# Designing a minibinder against a chorismate mutase domain

The target is a chorismate mutase domain-containing protein from Candidatus Roizmanbacteria.

Target sequence: MNIKNLRSEIDRIDNKILKLLKYRFQKVADIGRIKHESKTNLIDMKRWDSLMDEKIMIAKELNISKTLVERIWNLIHEESLRIEKNNK

Starting binder: MLTMEEILAIAKRDNPTAYAEVKSIYDRIMDAKRKLSKAEPGSPLAIMLEEKIRRRSNLFYIAWGVLKDN

All structures and binding outcomes here are computed predictions, not measurements.

## The target-facing side of helix 3

The first variant is L59M/A63Q. Binder Leu59 rests against target Met45 and Trp48, while binder Ala63 grazes target Ile43 and Leu81. With both replacements, predicted binding weakens relative to the starting design, the first parent. No reliable pose emerges, and neither replacement can be blamed alone.

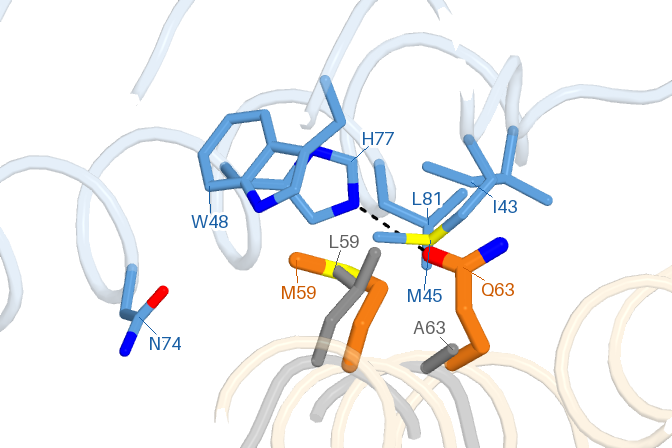
L59M/A63Q (old side chains gray, new orange) near target Ile43, Met45, Trp48 and Leu81 (blue). Dashes in these pictures mark polar contacts in a single prediction; a bond that most other predictions lack is treated as absent in the text.

V66P replaces a valine that touches target Leu81 and Arg82 and makes a backbone hydrogen bond to Lys85. Once proline is introduced, the modelled interaction weakens sharply. The binder's placement becomes uncertain, possibly because proline, lacking an amide hydrogen, distorts the helix.

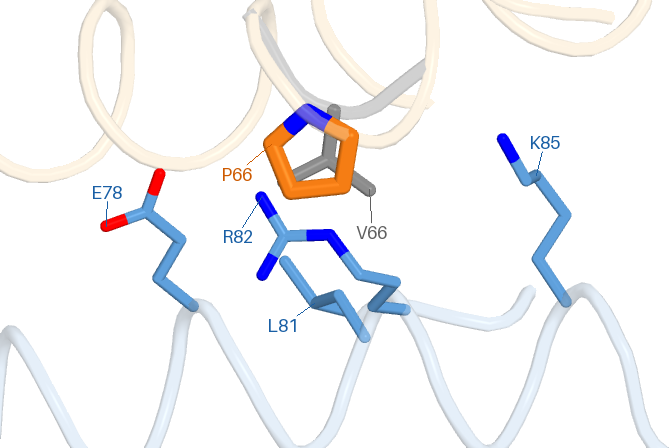
V66P near target Leu81, Arg82 and Lys85.

V66L enlarges the same valine. Carrying leucine, the binder is predicted to bind far worse than the parent. It finds no dependable pose, suggesting that shape matters here as well as hydrophobicity.

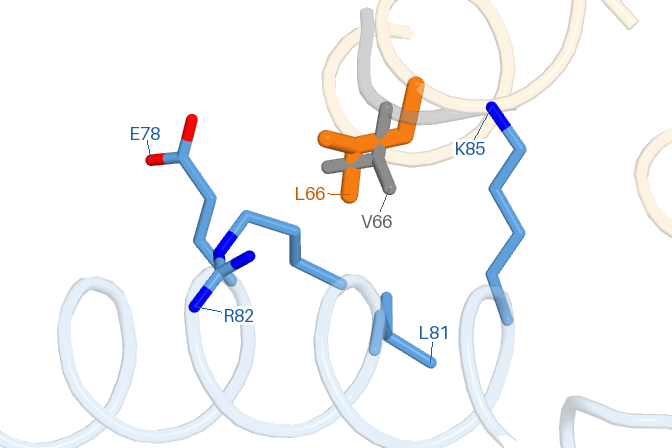
V66L near target Leu81, Arg82 and Lys85.

R55F replaces an arginine that lies along target Trp48, Met52 and Glu70 and forms a salt bridge with Asp53. With phenylalanine, computed binding weakens. The ring touches target Trp48, Ile56 and Glu70 but loses the bridge, and probably suits these acidic surroundings less than a polar side chain does.

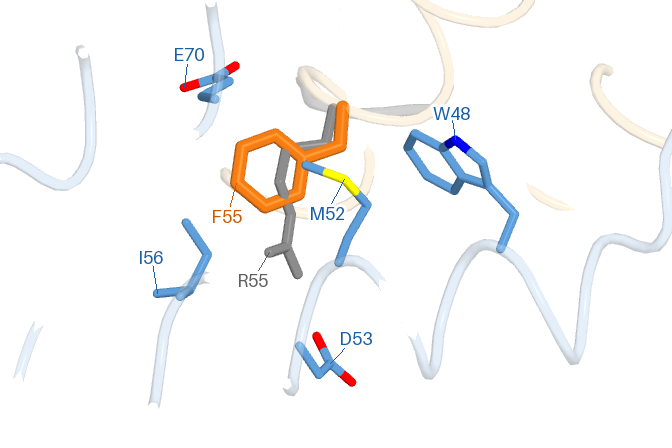
R55F among target Trp48, Asp53, Ile56 and Glu70.

## Helices 2 and 3 across the interface

In T17E/I25V, binder Thr17 has no lasting target contact, and Ile25 touches target Met45. Once both replacements are introduced, the predicted interaction strengthens, making this variant the parent. Val25 reaches target Ile43 as well as Met45, while Glu17 stays clear. Valine may fit better, though its effect is not isolated.

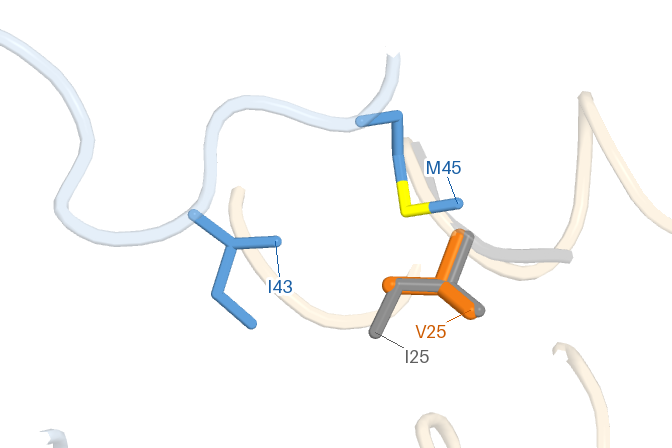
I25V beside target Ile43 and Met45.

E17F/R55E/L67K alters the noncontacting Glu17, along with Arg55, now bridged to target Asp53 and Glu70, and Leu67, which touches target Lys85. Carrying all three, the binder is greatly impaired in predicted binding. No credible pose remains; repulsion between Glu55 and the target's acids may contribute.

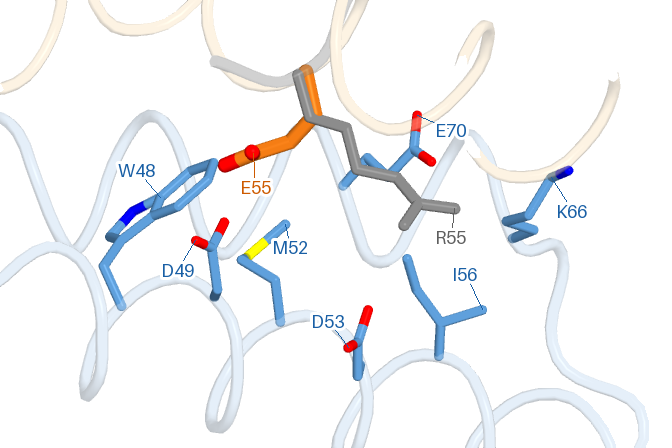
R55E, overlaid on the parent's pose, near target Asp49, Asp53 and Glu70.

E51Y/L67D replaces Glu51, the salt-bridge partner of target Lys66, and Leu67 beside target Lys85. With this pair, modelled binding falls steeply. The pose is unresolved, but losing either the bridge or the nonpolar packing could be responsible.

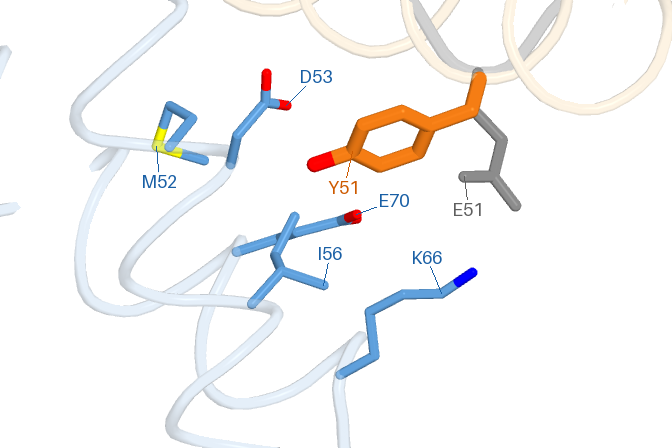
E51Y, overlaid on the parent's pose, near target Lys66 and Glu70.

In E21P/V25E/L59D, the outgoing Glu21 hydrogen-bonds to the backbone of target Leu42 and Ile43, while Val25 and Leu59 both touch target Met45. Once these replacements are introduced, the computed interaction weakens severely. There is no trustworthy pose. Proline cannot make those side-chain bonds, and burying two acids against a hydrophobic patch is probably costly.

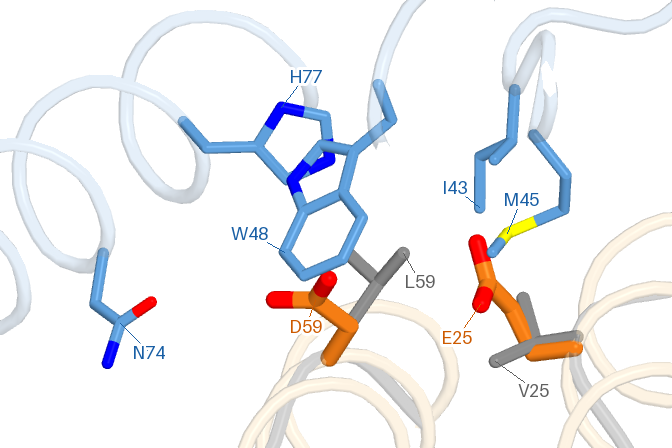
V25E/L59D, overlaid on the parent's pose, near target Ile43, Met45 and Trp48.

E21Q/R28Y/E40P changes the same Glu21, the noncontacting loop residue Glu40, and Arg28, which touches target Met45 and pairs with Asp49. Carrying these, the binder is predicted to bind less well than the parent. Gln21 keeps both hydrogen bonds, and Tyr28 trades the salt bridge for contact with target Lys46. The contacts offer no clear explanation.

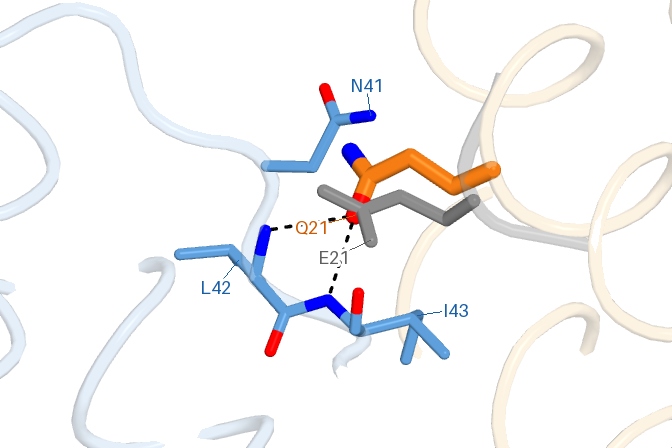
E21Q beside target Asn41, Leu42 and Ile43.

R28L/R54F/A63S replaces two arginines, paired respectively with target Asp49 and Glu70, and the lightly contacting Ala63. With these replacements, predicted binding drops greatly. No convincing pose appears; losing two positive charges opposite an acidic surface may matter.

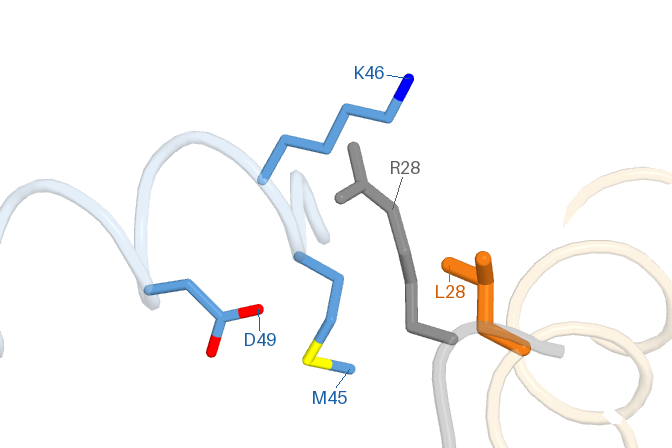
R28L near target Met45, Lys46 and Asp49.

In I62M/A63M/N70S, Ile62 lies against target Asn74 and Glu78, Ala63 skims target Ile43 and Leu81, and Asn70 brushes target Lys85. Once all three are replaced, the modelled interaction weakens. Met62 meets target His77, Glu78 and Leu81, and Met63 presses against alanine's former neighbours. Added contact evidently does not ensure a better fit.

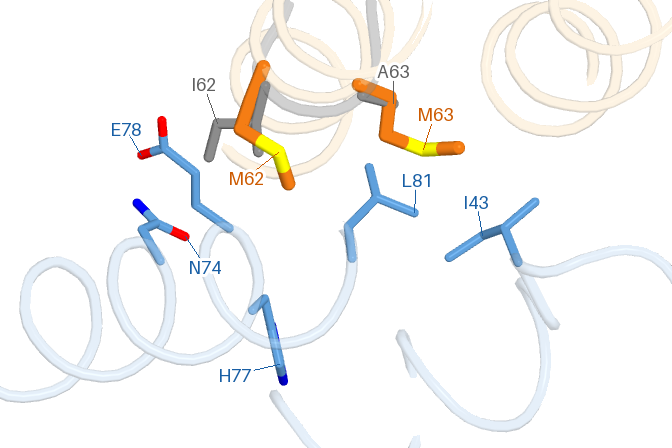
I62M/A63M among target Ile43, His77, Glu78 and Leu81.

## The patch around target Met45

L59F replaces a leucine now touching target Met45, Trp48 and His77. Carrying phenylalanine, the binder improves in predicted binding and becomes the parent. The ring spans target Ile43, Met45 and Trp48, and binder Leu67 regains contact with target Leu81. A broad aromatic face probably covers this hydrophobic patch better.

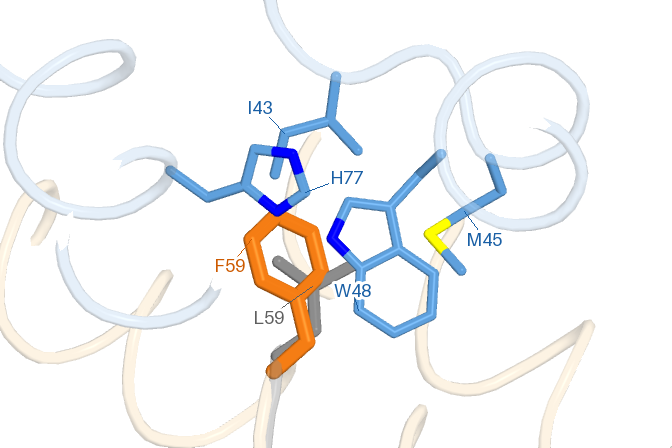
L59F among target Ile43, Met45, Trp48 and His77.

E21N/R28F/E51D changes Glu21, bonded to the target's loop backbone, and the salt-bridge partners of target Asp49 and Lys66. With this trio, computed binding improves, and all three carry forward. Asn21 retains the hydrogen bonds, Asp51 retains its bridge, and Phe28 lies against target Met45 and Lys46. Aromatic packing may help, but the Tyr28 variant made similar contacts and lost ground, so the cause remains open.

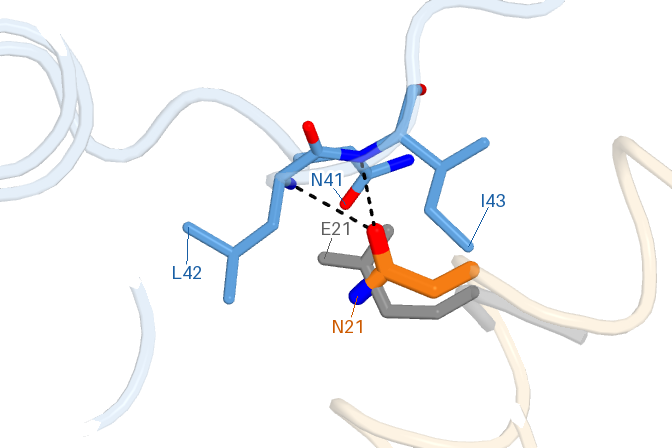
E21N beside target Asn41, Leu42 and Ile43.

A32K/M48K/A63V alters two binder residues without persistent contacts, plus Ala63 near target Ile43 and Leu81. Once these replacements are introduced, the predicted interaction weakens. Val63 engages both neighbours, but binder Asn21 and Val25 lose their packing against target Asn41 and Ile43, respectively. Extra bulk may nudge that loop away.

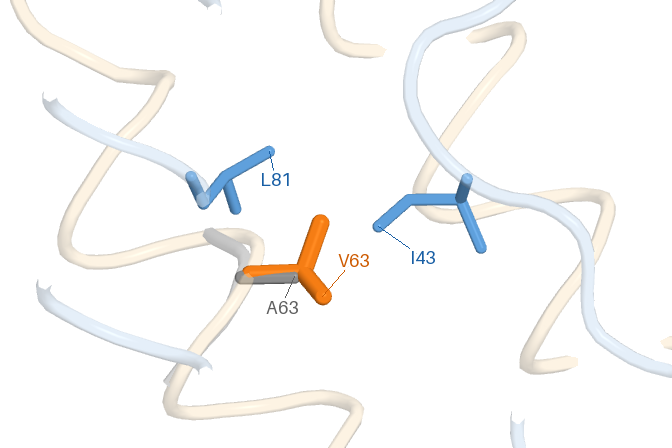
A63V beside target Ile43 and Leu81.

In M4H/A32K/R56A, only Arg56 steadily contacts the target, touching Met45 and pairing with Asp49. Carrying these replacements, the binder is expected to bind better than the parent, and succeeds it. Ala56 meets target Trp48, while binder Lys52 picks up a bridge to target Asp49. Removing arginine may permit closer seating, although the other replacements could contribute.

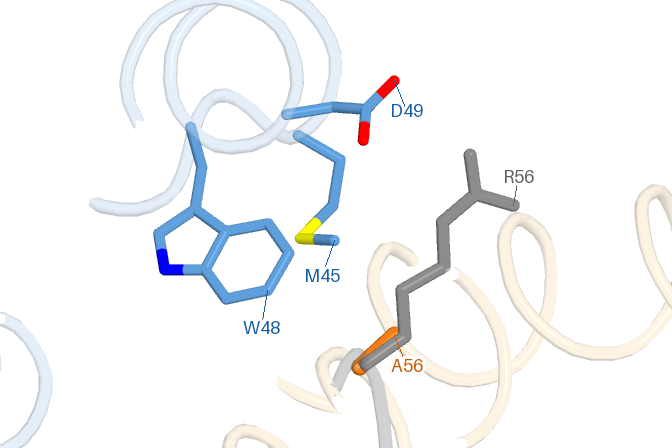
R56A near target Met45, Trp48 and Asp49.

## Charged and nonpolar contacts along helix 3

D51E lengthens an aspartate that pairs with target Lys66 but sits near target Glu70. With glutamate, predicted binding holds roughly steady, and the parent stays. The bridge persists and the close approach of like charges disappears, so either acid seems adequate.

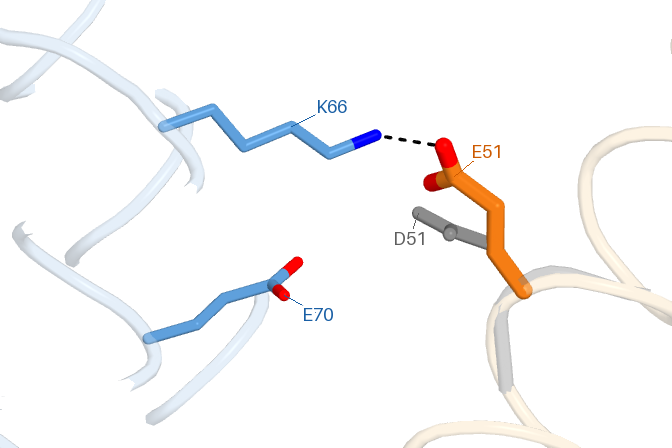
D51E beside target Lys66 and Glu70.

F59M/A63L/N70Q replaces the ring on target Ile43, Met45 and Trp48, along with the lightly contacting Ala63 and Asn70. Once these changes are made, the computed interaction weakens greatly. Leu63 and Gln70 gain packing, but Met59 misses target Met45. Loss of the ring and crowding at position 63 are both plausible causes.

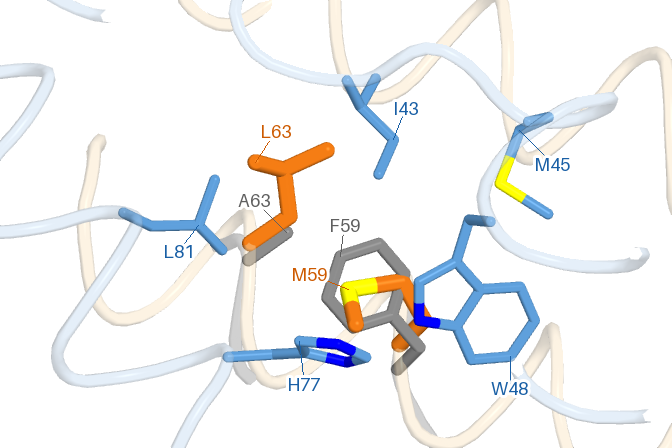
F59M/A63L among target Ile43, Met45, Trp48 and Leu81.

R55Q/I62A replaces Arg55, now bridged to target Asp49 and Asp53, and Ile62, against target Asn74 and Glu78. Carrying both, the binder is about unchanged in predicted binding, and the parent is retained. Gln55 still touches target Trp48 and hydrogen-bonds to Glu70 and Asn74, perhaps offsetting the lost bridges. Ala62 touches only target Glu78.

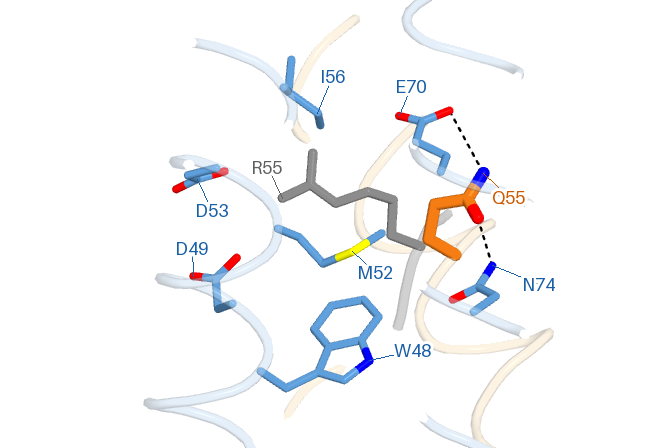
R55Q among target Trp48, Asp49, Asp53, Glu70 and Asn74.

## The whole interface

The best design carries M4H/T17E/E21N/I25V/R28F/A32K/E51D/R56A/L59F. Its interface is confidently modelled, and it is predicted to bind far better than the starting binder.

Final sequence: MLTHEEILAIAKRDNPEAYANVKSVYDFIMDKKRKLSKAEPGSPLAIMLEDKIRRASNFFYIAWGVLKDN

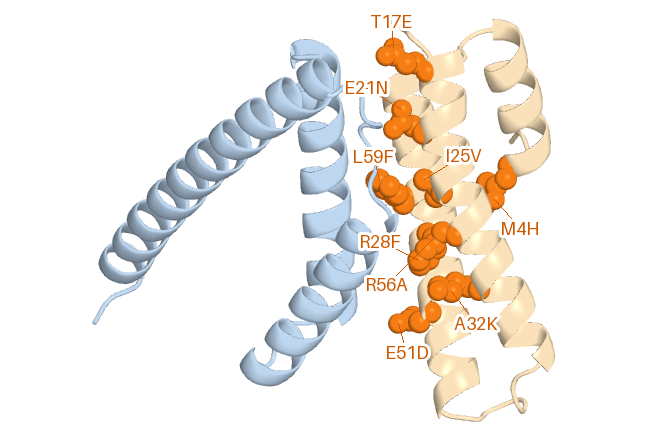
The final complex, with the target pale blue, the binder pale orange and side chains that differ from the start as orange spheres.

The predictions favor nonpolar cover for target Ile43, Met45 and Trp48. Binder Phe59 has the most direct support, while Val25, Phe28 and Ala56 each arrive alongside other replacements. Nearby, a polar side chain at binder position 21 bonds to the target's loop backbone.

Charges are largely complementary: binder Lys52, Arg54 and Arg55 face target Asp49, Asp53 and Glu70, and either acid at position 51 pairs with target Lys66. Position 55 appears to accept glutamine, but disfavors phenylalanine.

Toward the end of helix 3, the predictions favor keeping Ala63, Val66 and Leu67. Proline and leucine at 66 each do great harm, and every variant altering 63 or 67 fares worse, though always with accompanying replacements. With the same caveat, the predictions argue against proline at 21 and acids at 25, 55 or 59.